Designing a minibinder against a bacterial plasmid stabilization protein

A phenylalanine on one of the target's helices offered an aromatic ring for a binder to lean on, with a leucine and a tyrosine adding to the patch and charged residues around it. The target was a bacterial plasmid stabilization system protein, possibly a single domain of it, and the binder was a helical miniprotein of 91 residues.

Target sequence: MWQVEYTKRFLKELAALPAEIKSRIEPIVFQFLESDNPFALGYLEKMKGYADKYKIRVGDYRIGLTVDAPTKTLICQRVAHRRDIYRIFP

Starting binder: GRQARRLWRRFQRALRRLERRFRRAVRRGGRGGREERREVKRLALRLFRFVLRDPAFARYPDVQERAADALIDFLAEIRAAAANDDDDDDQ

Predicted complex (target, then binder):
């Protein structure tokens, strides 16, 4: 079973998002990703050029994650609008 | 205001119940303590989602922000405890 962790920055950014997008992101990061194989769910896209960085697209928003494979842990690092996310993540 | 203070106090009671469960789980230790800390994490996340979505909190944005920040700090505390578990169990 994979574990999901959340940075303080991620949680603060999530809390500040518009209500509609918040309601779509929450089940993914707080429920669905905690599974035997989150990479099979179809949410995670590997970022080109990085061994351990992934993103999830939800509407115009992006979640940046780090994968710690030895501990089977996904770390939700950042969430922002697509126009802003690549300036701050990875 | 009076309604805002009432909302904050209700939130504080819920959070304190989770904090007490967390502290008991830490003292208990072992697999049982880890399983209880995971359950407390789930409940804290449910409360976090509730705070973010609830109409009463939406009416009082200052209270909503305070409550969300308190839960963010609590979740960080739970995360720190989990980091120590991996080192102990694998040895």
């Amino acid at each position: 079973m994979w574990q999901v962790e959340y940075t303080k920055r991620f949680l603060k950014e999530l809390a500040a998002l518009p209500a509609e997008i918040k309601s779509r992101i929450e089940p993914i990061v707080f429920q669905f990703l905690e599974s035997d194989n989150p990479f099979a769910l179809g949410y995670l896209e590997k970022m080109k050029g990085y061994a351990d960085k992934y993103k999830i697209r939800v509407g115009d928003y992006r979640i940046g994650l780090t994968v710690d494979a030895p501990t089977k842990t996904l770390i939700c690092q950042r969430v922002a609008h697509r126009r802003d996310i690549y300036r701050i993540f990875p | 205001g009076r309604q805002a203070r009432r909302l904050w106090r209700r939130f504080q009671r819920a959070l304190r119940r989770l904090e007490r469960r967390f502290r008991r789980a830490v003292r208990r230790g072992g697999r049982g303590g880890r399983e209880e800390r995971r359950e407390v994490k789930r409940l804290a996340l449910r409360l976090f989602r509730f705070v973010l979505r609830d109409p009463a909190f939406a009416r009082y944005p200052d209270v909503q922000e305070r409550a969300a920040d308190a839960l963010i700090d609590f979740l960080a505390e739970i995360r720190a405890a989990a980091a120590n578990d991996d080192d102990d169990d694998d040895q």

Nothing was measured in a lab: every structure was computed, and every effect was judged from the modelled interface.

That phenylalanine was target F30. The binder's second helix lay across it and reached target Y6, L11, A15 and E26, while its fourth helix met target E5, K8, L11 and K12. All mutations were in the binder. Each variant was made from the running best and compared with it, beginning with the starting design.

1. The first variant was F48Q+R53Y+D69E+R79F. Binder F48 had rested on target L11 and F30, R53 and D69 had formed salt bridges with target E26 and K12, and R79 had lain against target E5. The set was predicted to diminish binding greatly and was dropped. The model could not place the binder reliably. Putting a polar amide on a hydrophobic patch may have been costly, but no single mutation could be blamed.

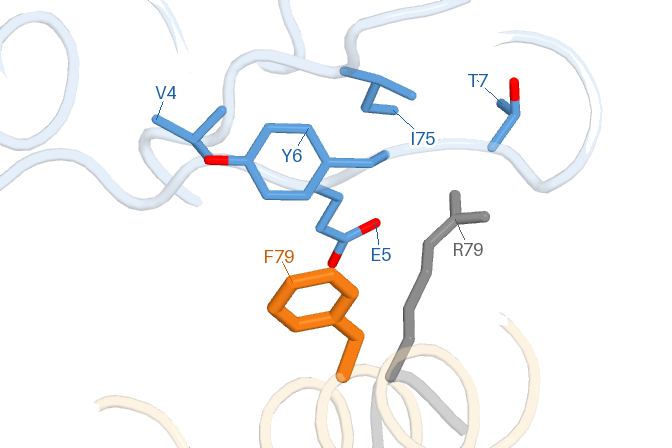
R79F near target E5, Y6 and I75, with the old side chain in gray, the new one in orange and target residues in blue. Each close-up shows one of several predicted models, with close polar atoms joined by dashes; the discussion ignores those that don't recur across predictions.

2. In E19Q+L43A+I72A+R79L, the first two positions had no lasting contact with the target. Binder I72 had nestled among target K8, L11 and K12, and R79 against E5. The calculation strongly disfavored this variant. A72 reached only L11, while L79 still met E5. Lysines have long hydrocarbon stems that an isoleucine can cover, so shortening the side chain may have mattered, though its effect was not isolated.

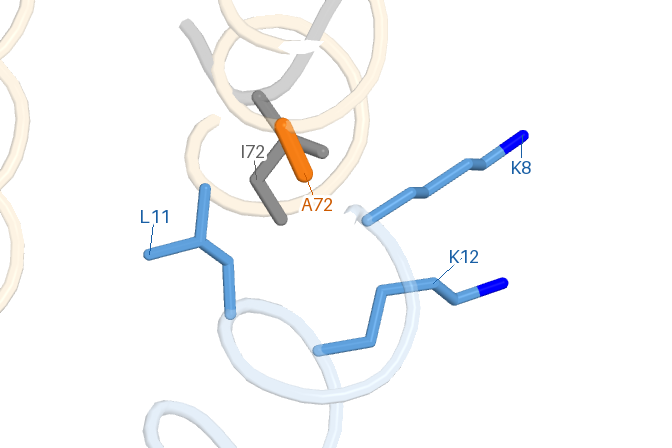
I72A with target K8, L11 and K12.

3. Next came K41F+L45E+I72E+R79S. Binder K41 had hydrogen-bonded to the backbone of target V4 and paired with E5, L45 had covered target Y6 and F30, and I72 and R79 sat as before. This variant was predicted to bind far worse. It settled in a different pose, with E45 paired to target R87, E72 to target R62 and R82, and F41 and S79 against target Y86. Acids probably suited the original hydrophobic patch poorly, and the new salt bridges did not compensate.

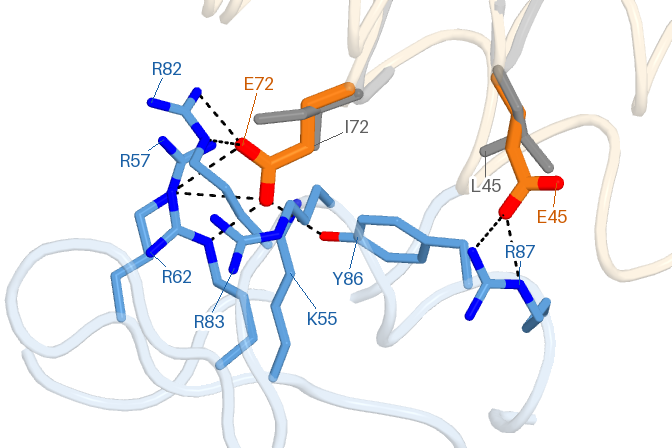
I72E and L45E with target R62, R82, Y86 and R87, the old binder laid onto the new pose.

4. R79L was then tested alone, replacing the arginine that lay along target E5. It was predicted to be very harmful, and the starting design remained the running best. The leucine only grazed target E5 and Y6. Binder R53 gained packing against target E26, but K41 lost its hydrogen bond to V4. A long, positive side chain probably suited this acidic spot better, even without a modelled salt bridge.

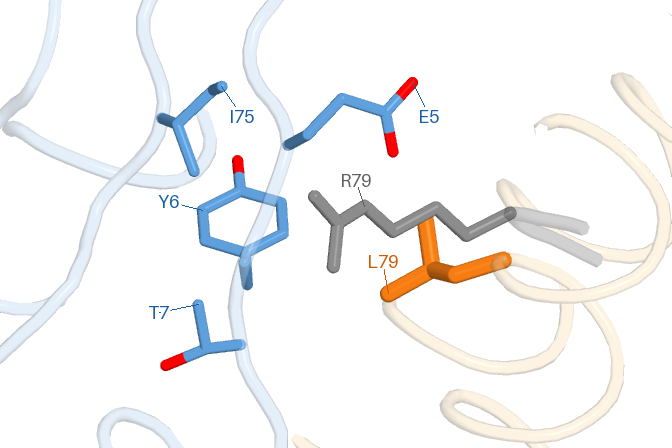
R79L with target E5, Y6, T7 and I75.

5. L45G+D73M+L75M+A76Q changed the leucine on target Y6 and F30, the aspartate paired with target K8, the leucine on target L11 and the alanine against K8. Binding was predicted to diminish sharply. G45 lost hold of the target, M73 only brushed K8, and binder R49 lost its salt bridge to E26. M75 did reach Y6 as well as L11, and Q76 hydrogen-bonded to the Y6 backbone. Those gains were apparently outweighed, perhaps because glycine both uncovers the aromatic rings and destabilizes a helix.

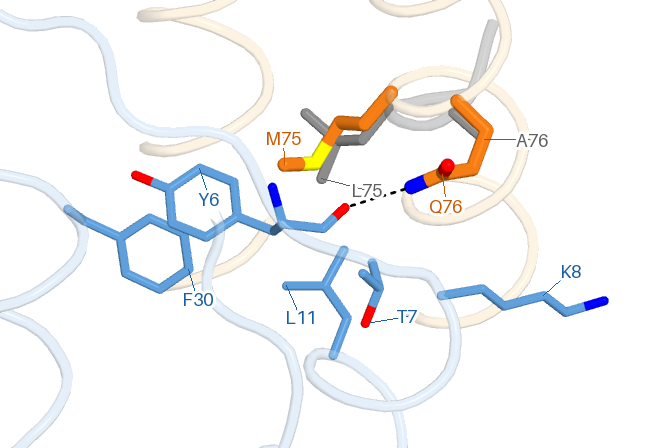
A76Q and L75M with target Y6, K8, L11 and F30.

6. The variant F48I+R49Y+L52N+R79E altered the ring on target L11 and F30, the arginine that lay on F30 and paired with E26, the leucine on target A15, and the arginine on E5. It was heavily disfavored by the calculation. No trustworthy pose emerged, so any explanation was tentative: the set removed positive charge beside two target glutamates and made a hydrophobic contact polar.

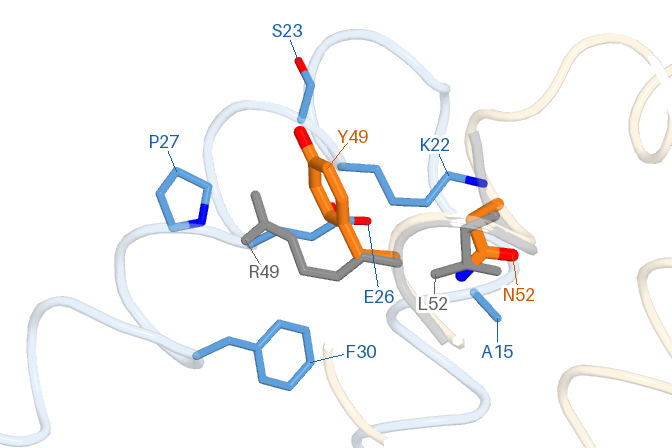
R49Y and L52N near target A15, E26 and F30, the variant laid onto the earlier design's pose.

7. With K41Y+L52E+R79V+D86S, the residues replaced had touched target V4 and E5, A15, E5 again and, faintly, T71. The prediction was for much worse binding, and the running best stood. The binder's placement was again uncertain. Both positive side chains near target E5 were gone, and a charge had replaced the leucine on A15; either change might have contributed.

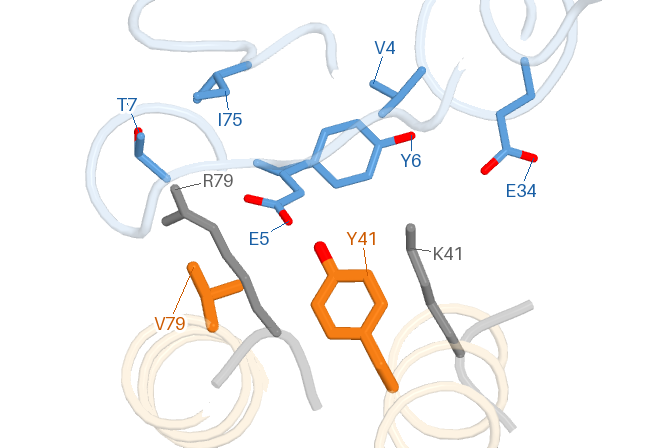
K41Y and R79V with target V4, E5, Y6 and E34.

8. A68V changed a fourth-helix alanine that made no regular contact with the target. It was predicted to boost binding and became the running best. The valine just reached target A15, and nearby binder E65 gained a salt bridge to target K12. The extra bulk may have filled space at the edge of the hydrophobic patch and settled the helix against the target.

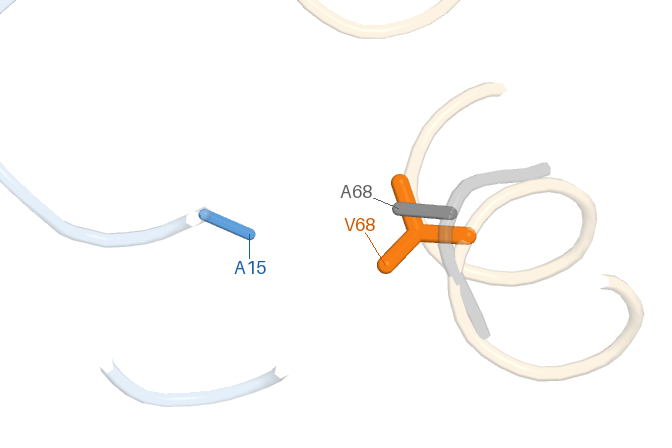
A68V with target A15.

9. R79L was tried on the design carrying V68, where the arginine still lay against target E5. The calculation disfavored it by a wide margin. L79 packed against target E5 and Y6, but binder K41 switched its salt bridge from E5 to E34, and E65 lost its pairing with K12. Hydrophobic contact alone apparently could not replace the arginine.

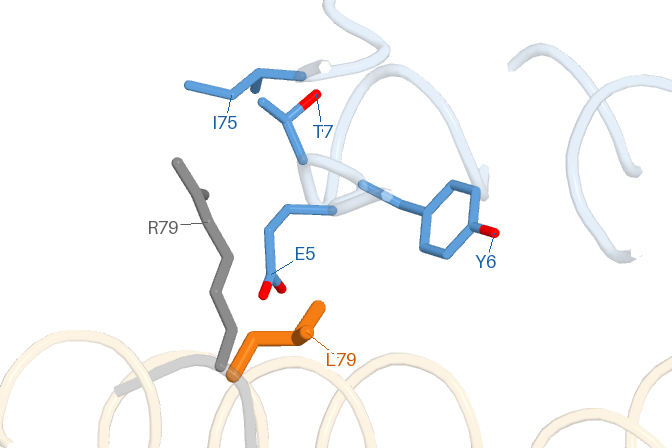
R79L beside target E5, Y6, T7 and I75.

10. L45I+F48Y+A58I+N84A combined two positions on the patch with two that had no persistent target contact. Binder L45 had covered target Y6 and F30, and F48 had covered L11 and F30. This variant was predicted to bind better, and all four mutations joined V68 in the running best. I45 kept the leucine's partners. Y48 kept the phenylalanine's, added target L14 and hydrogen-bonded to the backbone of L11, while I58 and A84 stayed off the target. Tyrosine's hydroxyl was a plausible contributor, adding a polar anchor without giving up the ring, but it was not tested alone.

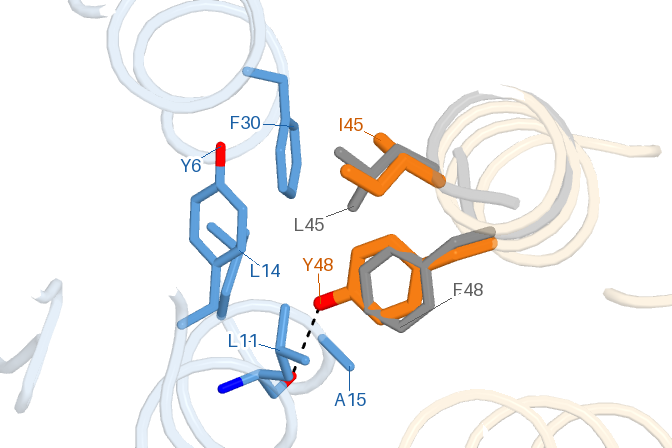
F48Y and L45I with target Y6, L11, L14 and F30.

11. On this new background, R79L once more replaced the arginine at target E5. A large loss of binding was predicted, so R79 stayed. The leucine still touched E5, but the salt bridge from binder E65 to target K12 disappeared. The local contacts explained little, and the missing positive charge remained a likely cause.

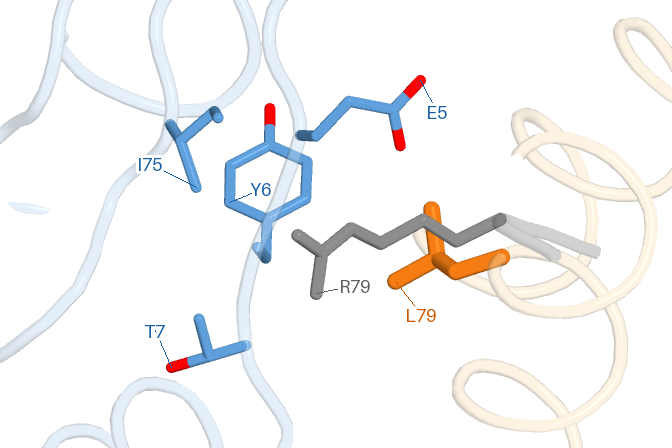
R79L among target E5, Y6, T7 and I75.

12. Then came E39R+Y48F+I72A+R79L. Binder E39 had no stable target contact, Y48 had held target L11, L14 and F30, I72 had sat among K8, L11 and K12, and R79 had met E5. The set was predicted to be harmful and was not kept. F48 lacked the backbone hydrogen bond and the L14 contact, and A72 no longer reached K12. Binder V68 pressed closer to target A15, and D69 gained a salt bridge to K8, while E65 lost its own to K12. The setback was milder than with R79L alone, which the contacts did not clearly explain; the effects apparently did not simply add.

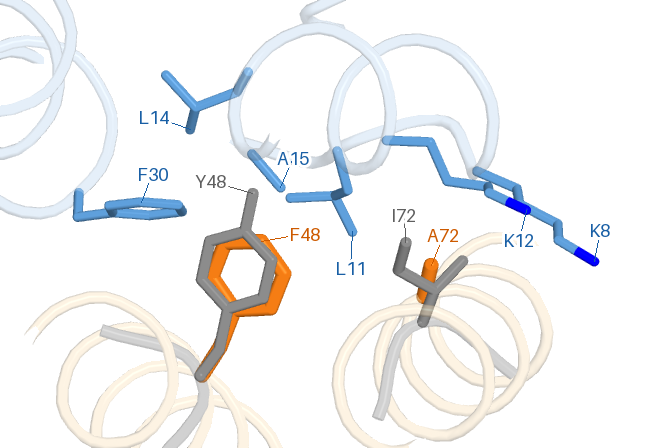
Y48F and I72A with target K8, L11, K12, L14 and F30.

13. K41E+L52F+I72V+L75F replaced the lysine at target V4 and E5, the leucine on A15, the isoleucine among K8, L11 and K12, and the leucine on L11. This variant was predicted to bind much worse. The model found no dependable arrangement for the complex. Repulsion between binder E41 and target E5 was one possible cause, and crowding by the new rings was another.

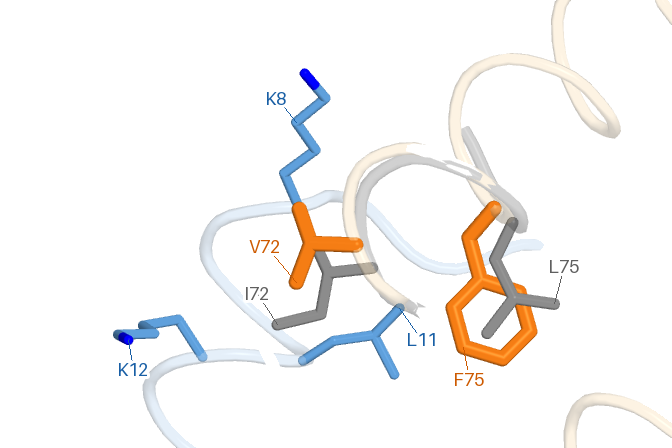
I72V and L75F near target K8, L11 and K12, the variant laid onto the earlier design's pose.

14. In I45V+Y48P+R49E+L75M, the first three residues replaced had all touched target F30, R49 had also paired with E26, and L75 had rested on L11. The calculation came out strongly against the set, and the pose was left unresolved. Proline removes the aromatic ring and tends to break a helix, while glutamate reverses the charge facing E26, so several causes were possible.

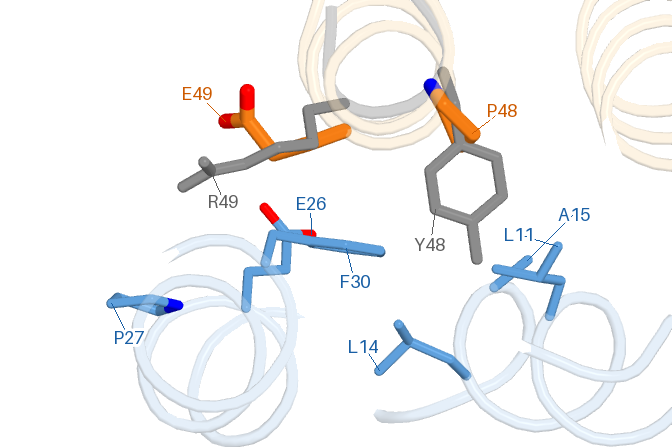
R49E and Y48P near target L11, L14, E26 and F30, the variant laid onto the earlier design's pose.

15. R49D changed only the arginine that lay across target F30 and formed a salt bridge with E26. It was predicted to diminish binding severely and was discarded. The aspartate put a negative charge close to E26 and no longer covered F30. Elsewhere, binder Y48 lost target L14, E65 lost K12, and K41 moved from E5 to E34. Repulsion and lost packing together probably unsettled the wider interface.

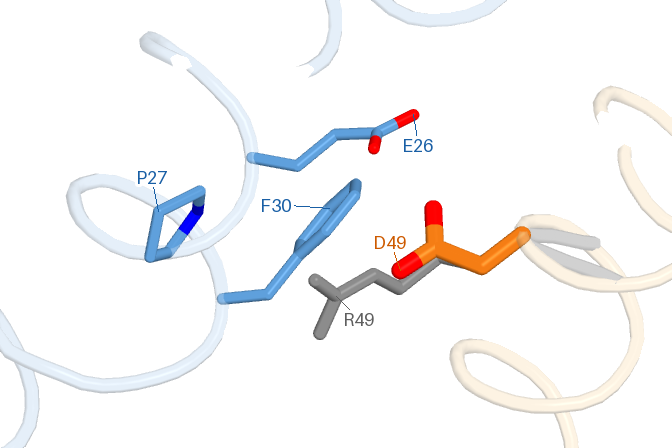
R49D with target E26, P27 and F30.

16. A82V enlarged a fourth-helix alanine that only skimmed target E5. It was predicted to be harmless, with no clear benefit, and the running best was retained. The valine made equally little contact, suggesting that this position lay too far out for the added bulk to matter.

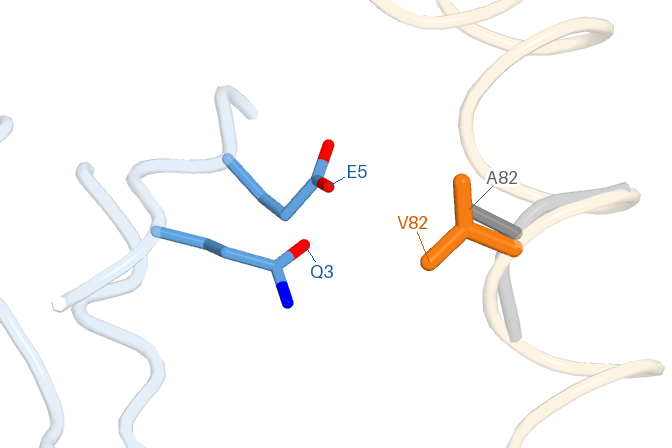
A82V with target Q3 and E5.

The best design overall was variant 10, carrying L45I+F48Y+A58I+A68V+N84A relative to the start. It was predicted to bind far better than the starting design, with a confidently modelled interface.

Final binder: GRQARRLWRRFQRALRRLERRFRRAVRRGGRGGREERREVKRLAIRLYRFVLRDPAFIRYPDVQERAVDALIDFLAEIRAAAAADDDDDDQ

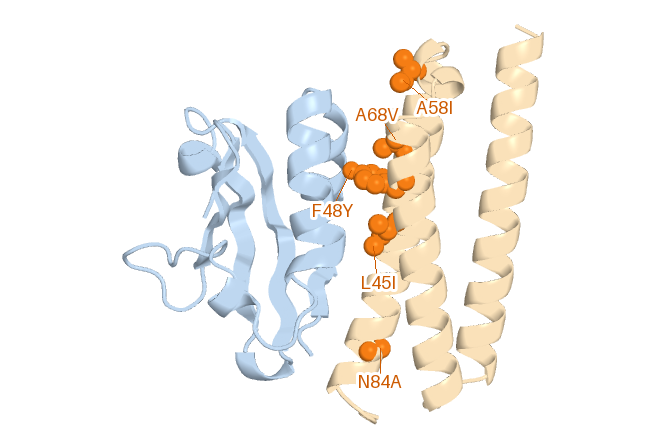
The final complex, with the target in pale blue, the binder in pale orange and side chains that differ from the start as orange spheres.

For this target, the predictions favored a hydrophobic center bordered by matched charges. In the center, binder I45 covered target Y6 and F30, and Y48 covered L11, L14 and F30 while hydrogen-bonding to the L11 backbone. Binder L52 met target A15, L75 met L11, A76 met K8, and I72 fitted among K8, L11 and K12. Most of these preferences came from combined mutations, though valine over alanine at binder position 68 was favored on its own.

Around the border, the predictions favored positive binder residues facing the target's acids: R49 at E26, R79 at E5, and K41 at E5 and the V4 backbone. Single mutations supported both arginines. Acidic binder residues faced the target's lysines, with E65 and D69 at K12 and D73 at K8.

The clearest things to avoid were aspartate at binder position 49 and leucine at 79. Sets that put charged, polar or helix-breaking residues in place of the central hydrophobic ones were also strongly disfavored, even when they made new contacts.